# Minibinder variants against a bacterial PadR family regulator

This site on a bacterial PadR family transcriptional regulator poses a mixed chemical problem. A binder has to cover aromatic and aliphatic side chains on the target's helices while also accommodating the charged and polar groups of an adjoining strand and loops.

Target sequence: MDRDLPVERFLPLRPVEFDVLLSLAAGERHGYGIIQDAEARGLHAAPDVGTLYRALRRMQDQGLIDEAAQRRAPDAGDERRHYYRATALGLRVARAEAARMAGLARAAMVGGLLEAGAL

Starting binder sequence: HETPEERAARLAKARGLFAFLEMRFEDLSPESKRKVEALKRAIERGTPTPEQVEDAYKIFKSQ

The predicted pose of the binder on its target:
């Protein structure tokens, strides 16, 4: 049974935390894959490795992500890749953060900072 | 000519890469382990080279 934790306790997310959950909502990723996804979105600077590491460790401790099964990298001989996945709680938190940001964007439209058709 | 700010940025990048790779150290190849150990020593001295950081980033990309 999924726990009904109040997701608002996790909000707002730091930009790197939302980058992580956006990537993992589309599927499992290793650490570099999360950076590549953030670069491709181009909405803000992709996280450096240290920032990503601290976010991943914290988000694992919070139960927002966990490690998927390790896989051998096709090009790395005996080295293994470490993939992450979002948990059910992590996806609930990501959806709540997306809703929070959409609400802010709507307030900006009412306030005249965005054109009504921008969204 | 590298500025003190550029050296500090390289050291910070090296520390972040090391922290990530240390988490996975036992899964690294022997060659990658040697590079990560050398990076650790360079960080302790405050002297990681651009090549050491580039090598660590390549290892990170494969993890």
């Amino acid at each position: 049974m999924d726990r009904d934790l109040p997701v608002e306790r996790f909000l707002p997310l730091r930009p790197v935390e939302f980058d992580v959950l956006l990537s993992l909502a589309a599927g499992e990723r290793h650490g570099y894959g999360i950076i590549q996804d953030a670069e491709a979105r181009g909405l803000h600077a992709a996280p450096d490795v240290g920032t990503l590491y601290r976010a991943l460790r914290r988000m694992q401790d919070q139960g927002l992500i966990d490690e998927a099964a390790q896989r051998r990298a096709p090009d790395a001989g005996d080295e293994r890749r470490h993939y992450y996945r979002a948990t059910a709680l992590g996806l609930r938190v990501a959806r709540a953060e997306a809703a929070r940001m959409a609400g802010l964007a709507r307030a900006a439209m009412v306030g005249g900072l965005l054109e009504a058709g921008a969204l | 000519h590298e500025t003190p700010e550029e050296r500090a940025a390289r050291l910070a990048k090296a520390r972040g890469l090391f922290a990530f790779l240390e988490m996975r150290f036992e899964d690294l190849s022997p060659e990658s382990k040697r590079k990560v150990e050398a990076l650790k020593r360079a960080i302790e001295r405050g002297t990681p080279t651009p090549e050491q950081v580039e090598d660590a980033y390549k290892i990170f990309k494969s993890q």

All structures and binding changes described here were computed, and none was measured.

The starting design was a helical minibinder of 63 residues. Its first and third helices lay against target Gly31, Tyr32, Ile35, Val49 and Tyr53, while the end of the first helix, the following loop and the C-terminus met target Glu67, Glu79, Arg81, His82 and Tyr84. Each variant was made from, and compared with, the best design so far, called the baseline.

## The hydrophobic patch and its polar edge

Phe20Tyr added a hydroxyl to a first-helix ring that rested on target Val49 and Tyr53. The mutation was predicted to boost binding and entered the baseline. Tyr20 kept the same packing, while binder Asp27 gained a hydrogen bond to target Gln70 and binder Ser62 lost one to target Arg81. The hydroxyl had no steady partner, so the local contacts did not explain the gain.

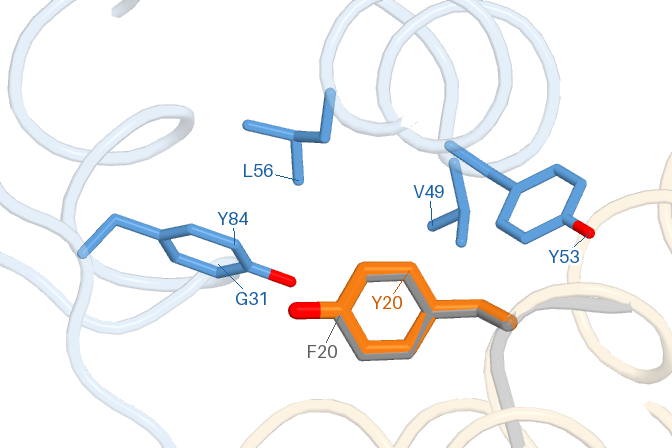
Phe20Tyr near target Gly31, Val49 and Tyr53, with the old side chain in gray, the new one in orange and target residues in blue. In every panel, a dashed line is a polar contact in that particular model; a bond that most other predictions lack is treated as absent in the text.

Phe60Leu replaced the third-helix ring that lay against target Gly31, Tyr32, Ile35 and Val49. Predicted binding was greatly reduced, and Phe60 stayed. The complex could not be modelled reliably, but leucine was probably too small to span this surface.

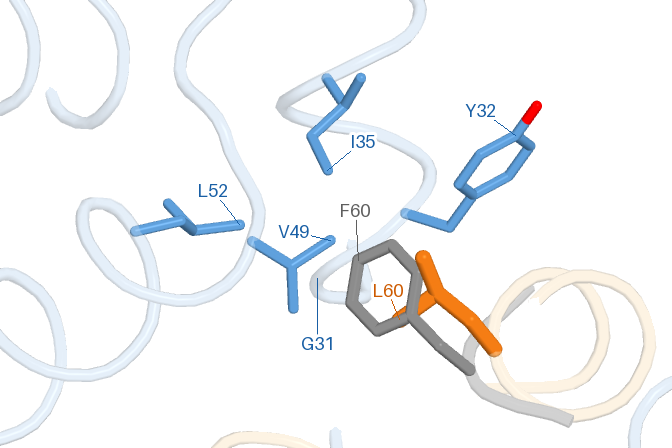
Phe60Leu beside target Gly31, Tyr32, Ile35 and Val49.

Arg24His changed a first-helix residue that formed a salt bridge with target Glu67 and both packed against and hydrogen-bonded to target His82. This variant outperformed the baseline in silico and replaced it. His24 hydrogen-bonded to Glu67 and still leaned on His82, and binder Tyr20 now bonded to the backbone of target Gly31. A compact polar ring may have let the helix seat more closely.

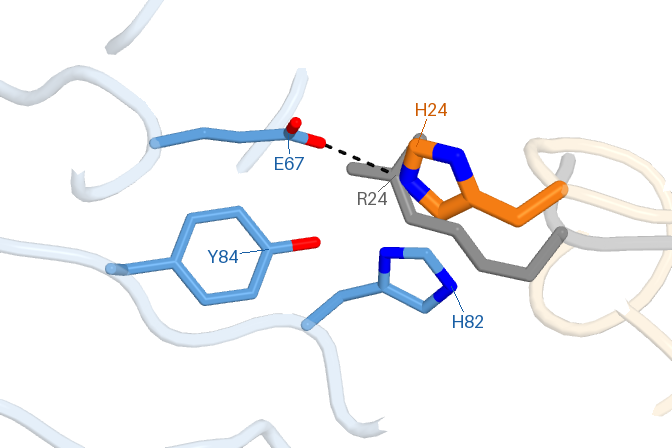
Arg24His among target Glu67, His82 and Tyr84.

One helical turn along, Asp27Tyr removed a carboxylate that touched target His82 and hydrogen-bonded to it. The change was expected to reduce affinity and was discarded. Tyr27 lay against target Gln70 and His82 without hydrogen bonding, and binder Lys61 lost its backbone bond to target His30. The large ring may have crowded this polar edge.

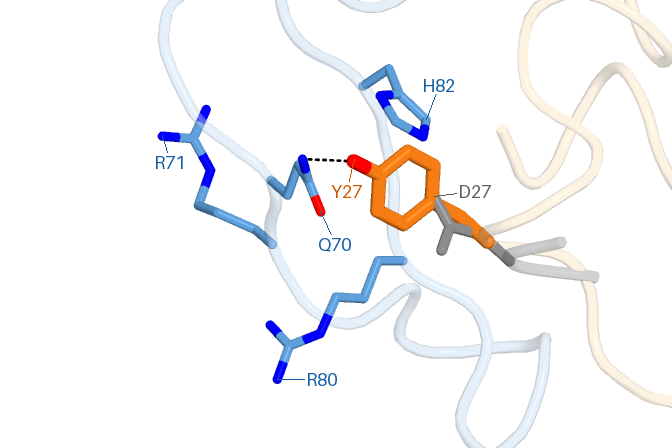
Asp27Tyr next to target Gln70, Arg80 and His82.

## The binder's termini

Lys61Pro altered a residue near the end of the third helix that lay along target Tyr32 and bonded through its backbone to target His30. It was predicted to impair binding severely and was dropped. No dependable binding geometry emerged. Proline lacks an amide hydrogen and probably distorted the helix beside binder Phe60.

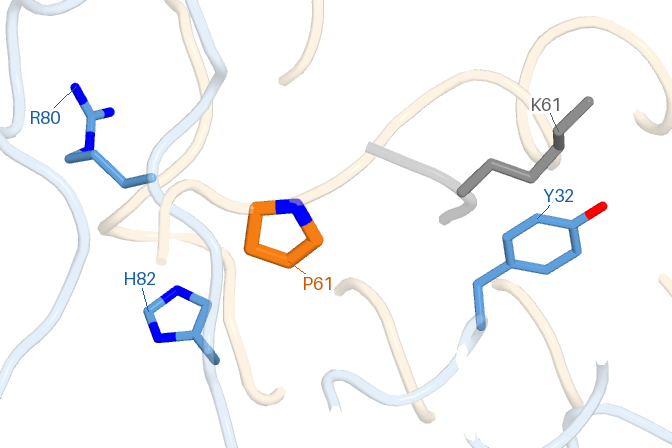
Lys61Pro, laid onto the earlier design's pose, near target Tyr32, Arg80 and His82.

Thr3Ser trimmed an N-terminal loop residue that had no persistent contact with the target. Predicted binding was essentially unchanged, so Thr3 remained. Ser3 also stayed clear of the target, and the loss of the bond from binder Lys61 to target His30 had no evident cost.

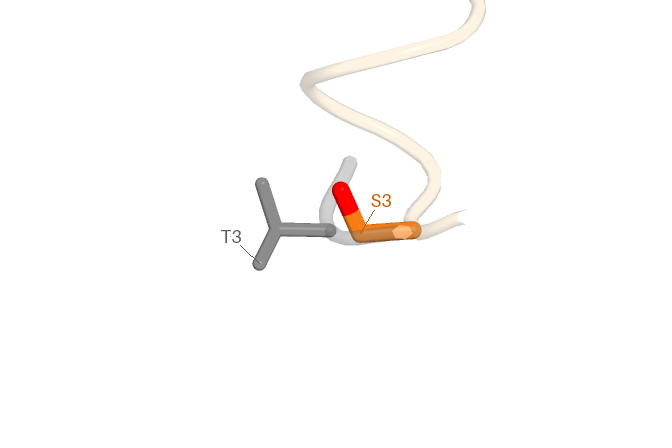
Thr3Ser, with no target residue close enough to be drawn.

## The central faces of the first and third helices

Tyr20His exchanged the ring that packed against target Val49 and Tyr53 and bonded to the target Gly31 backbone. The variant underperformed badly in silico, and Tyr20 was retained. His20 still touched Val49 and Tyr53 but lost the hydrogen bond. Phenylalanine had also lacked that bond, so histidine's smaller, more polar ring probably contributed to the penalty.

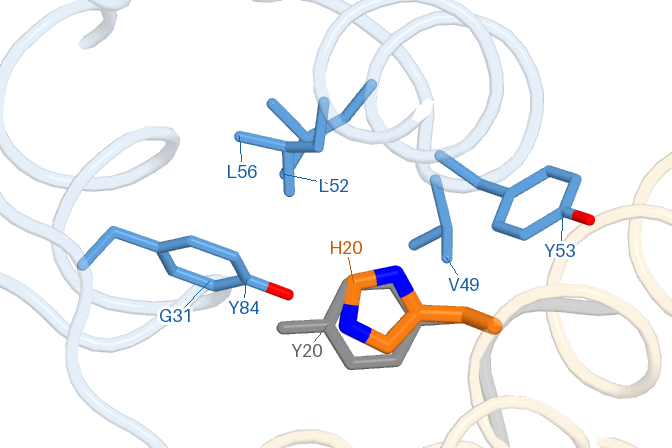
Tyr20His near target Gly31, Val49, Leu52 and Tyr53.

His24Gln/Phe60Ile/Lys61Arg changed the partner of target Glu67 and His82, the ring covering target Gly31, Tyr32, Ile35 and Val49, and the residue contacting target His30 and Tyr32. Together they were predicted to diminish binding sharply, and none was kept. The placement of the binder became uncertain. Loss of Phe60 was a plausible cause, given the leucine result, but the effects could not be separated.

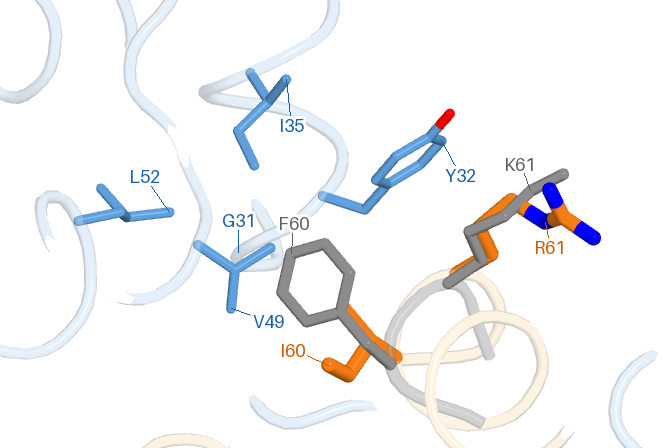
Phe60Ile/Lys61Arg beside target Gly31, Tyr32, Ile35 and Val49.

His24Ile put a branched hydrocarbon where the imidazole had bonded to target Glu67 and rested on target His82. Predicted binding was reduced, and His24 stayed. Ile24 kept only the packing, while binder Tyr20 switched its hydrogen bond from target Gly31 to target Tyr84. Both arginine and histidine could donate hydrogen bonds, which suggested that this position needed a polar group.

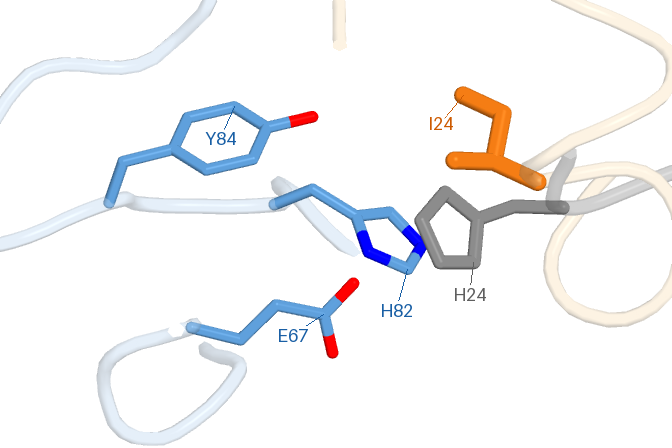
His24Ile among target Glu67, His82 and Tyr84.

Phe60Trp enlarged the ring lying on target Gly31, Tyr32, Ile35 and Val49. It was expected to reduce affinity substantially and was not adopted. Trp60 touched the same residues, but binder Tyr57 came away from target Tyr32 and Val49. Binder Tyr20 gained packing against target Leu52 and Leu56 while losing its bond to Gly31. The indole apparently fitted only by displacing its neighbors.

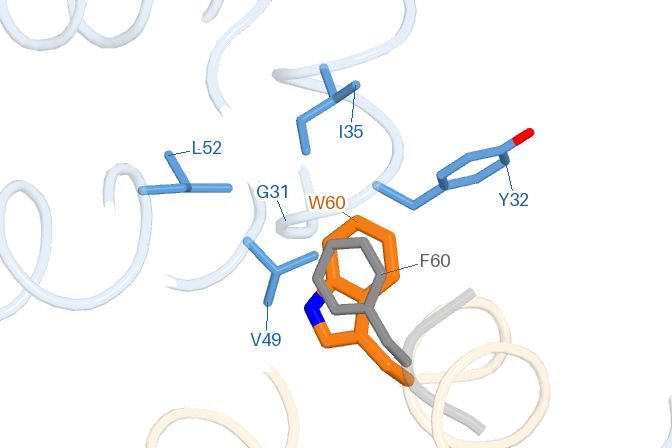
Phe60Trp against target Gly31, Tyr32, Ile35 and Val49.

## The target loop around Glu79

Glu22Asp/Ser62Ala/Gln63Val combined a first-helix change that lacked steady target contact with changes at the C-terminus. There, Ser62 had bonded through its backbone to target Arg81, and Gln63 had made a main-chain bond with target His82. Predicted binding was improved, and all three mutations were carried forward.

Asp22 stayed out of the interface. Ala62 kept the Arg81 bond and nestled against target Ala76 and Glu79, while Val63 touched Glu79 and made a backbone bond to target His30. Binder Phe60 also reached target Leu52, and the backbone of binder Lys61 bonded to Arg81. Small nonpolar side chains may have helped the terminus settle against the loop, although no single mutation could be credited.

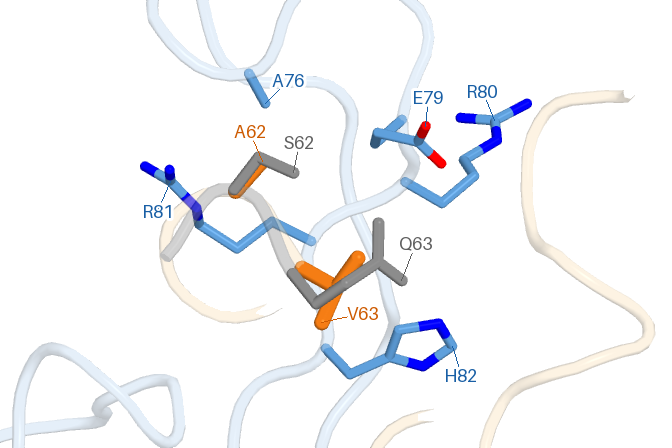
Ser62Ala/Gln63Val against target Ala76, Glu79, Arg81 and His82.

Asp27Gln/Leu28Asn/Val63Trp replaced the aspartate contacting target Gln70 and His82, a loop leucine that grazed target Glu79, and the valine contacting target His30 and Glu79. The variant fell far below the baseline in silico and was set aside. Gln27 hydrogen-bonded to Gln70 and His82, Asn28 to His82 and the target Arg80 backbone, and Trp63 to Glu79. Binder Ala62, however, lost its packing against target Ala76 and Glu79. The new bonds may not have repaid the cost of burying polar groups and accommodating a bulky terminus.

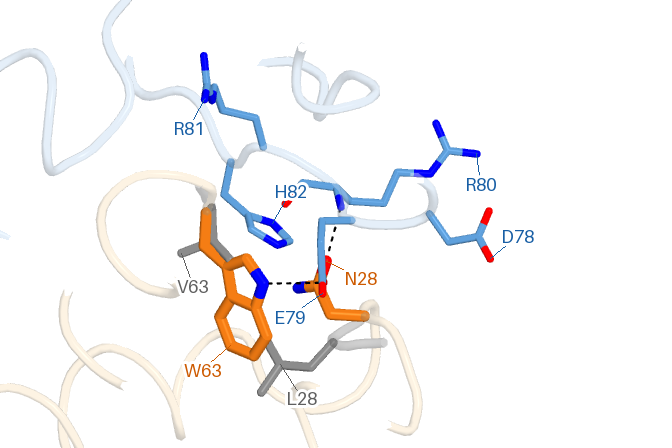
Leu28Asn/Val63Trp beside target Glu79, Arg80, Arg81 and His82.

## The helical faces and their margins

Ala19Leu lengthened a first-helix side chain that touched target Tyr53. Predicted binding hardly changed, and Ala19 remained. Leu19 met only the same tyrosine, so its extra carbons probably found little more to cover.

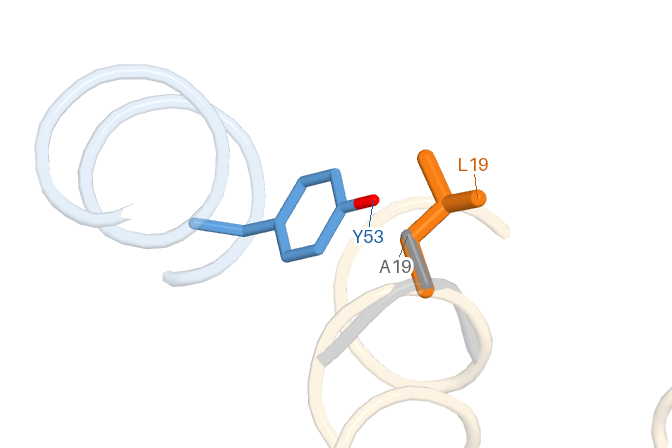
Ala19Leu next to target Tyr53.

Phe60Glu introduced a charge in place of the ring covering target Gly31, Tyr32, Ile35, Val49 and now Leu52. This was predicted to impair binding heavily, and the baseline stood. Glu60 reached only Tyr32 and Val49, and binder Tyr57 lost contact with both. A carboxylate was probably costly to bury on this largely nonpolar surface.

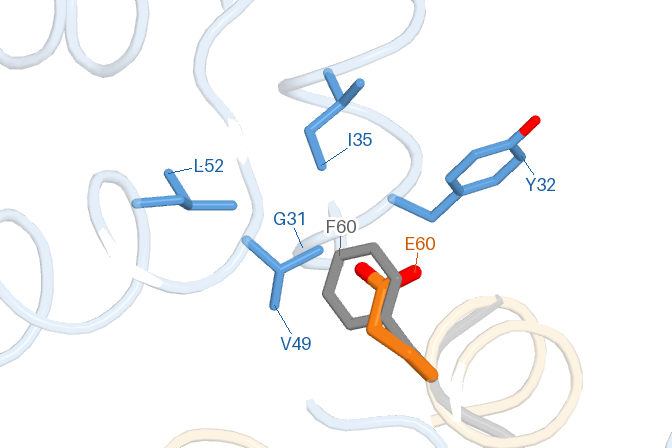
Phe60Glu near target Tyr32, Ile35, Val49 and Leu52.

Asp27Gln, now alone, changed the residue that bonded to target Gln70 and lay against target His82. It performed about as well as the baseline in silico and was not kept. Gln27 retained the packing without the hydrogen bond, suggesting that the bond was dispensable. The result also pointed to Leu28Asn, Val63Trp or both as the likely problem in the earlier combination.

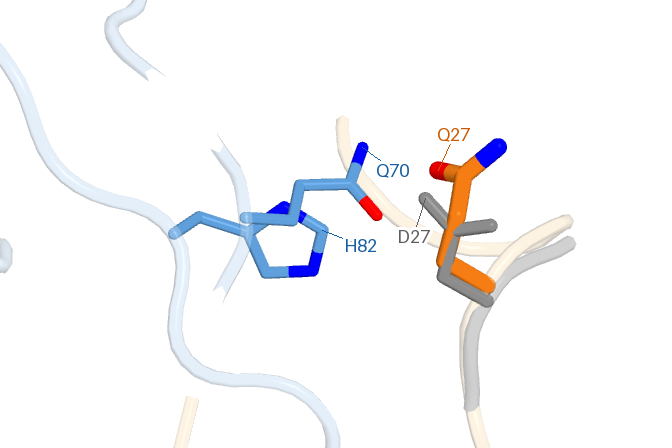
Asp27Gln beside target Gln70 and His82.

Met23Val shortened another first-helix side chain resting on target Tyr53. The expected affinity stayed about the same, leaving Met23 in place. Val23 preserved the contact, while binder His24 traded a hydrogen bond to target Tyr84 for one to target Glu67. A smaller hydrophobic group appeared sufficient here.

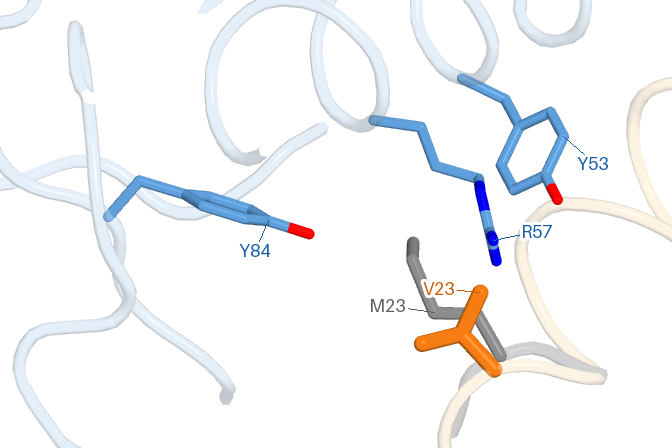
Met23Val near target Tyr53, Arg57 and Tyr84.

Gly16Arg/Leu17Tyr/Val63Ile enlarged a first-helix glycine that skimmed target Val49 and Gly50, the adjacent leucine on Val49, and the valine contacting target His30 and Glu79. The combination was predicted to diminish binding and was rejected. Arg16 touched Gly50 and Tyr17 touched Val49, while Ile63 kept only the Glu79 contact. Binder Tyr57 exchanged its packing for a hydrogen bond to target Tyr32, and binder Phe60 lost target Leu52. Added bulk may have loosened the aromatic cluster, but the responsible mutation was not isolated.

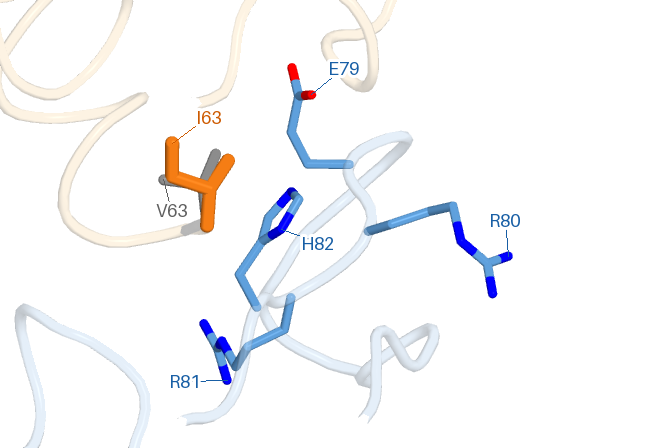
Val63Ile beside target Glu79, Arg80, Arg81 and His82.

## What the target favors

The best design carried Phe20Tyr/Glu22Asp/Arg24His/Ser62Ala/Gln63Val. Its predicted binding was far better than that of the starting design, and its interface was modelled with confidence.

Final binder sequence: HETPEERAARLAKARGLFAYLDMHFEDLSPESKRKVEALKRAIERGTPTPEQVEDAYKIFKAV

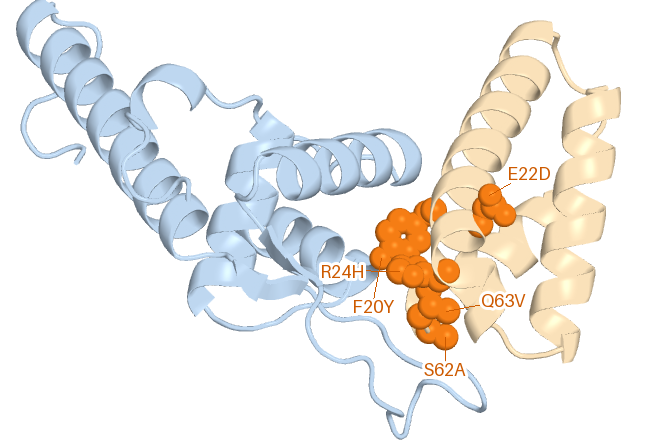
The final complex, with the target in pale blue, the binder in pale orange and side chains that differ from the start as orange spheres.

The predictions favored an aromatic core of binder Tyr20, Tyr57 and Phe60 over the patch around target Val49. Position 60 was the most demanding, with phenylalanine far ahead of smaller, larger and charged replacements. Position 20 did best with tyrosine, which could pack against target Tyr53 and bond to the target Gly31 backbone.

At the polar edge, the predictions favored histidine at position 24, within hydrogen-bonding reach of target Glu67, His82 and Tyr84. Position 27 accepted aspartate or glutamine, and positions 19 and 23 tolerated nonpolar side chains of different sizes. At the C-terminus, Ala62 and Val63, tested only as part of a combination, packed against the target's Glu79 loop while their backbones made hydrogen bonds.

The predictions argued against replacing Phe60 and against histidine at 20, isoleucine at 24, tyrosine at 27 and proline at 61. They also disfavored combinations that gained contacts at the margins while disturbing the packing of the core or C-terminus.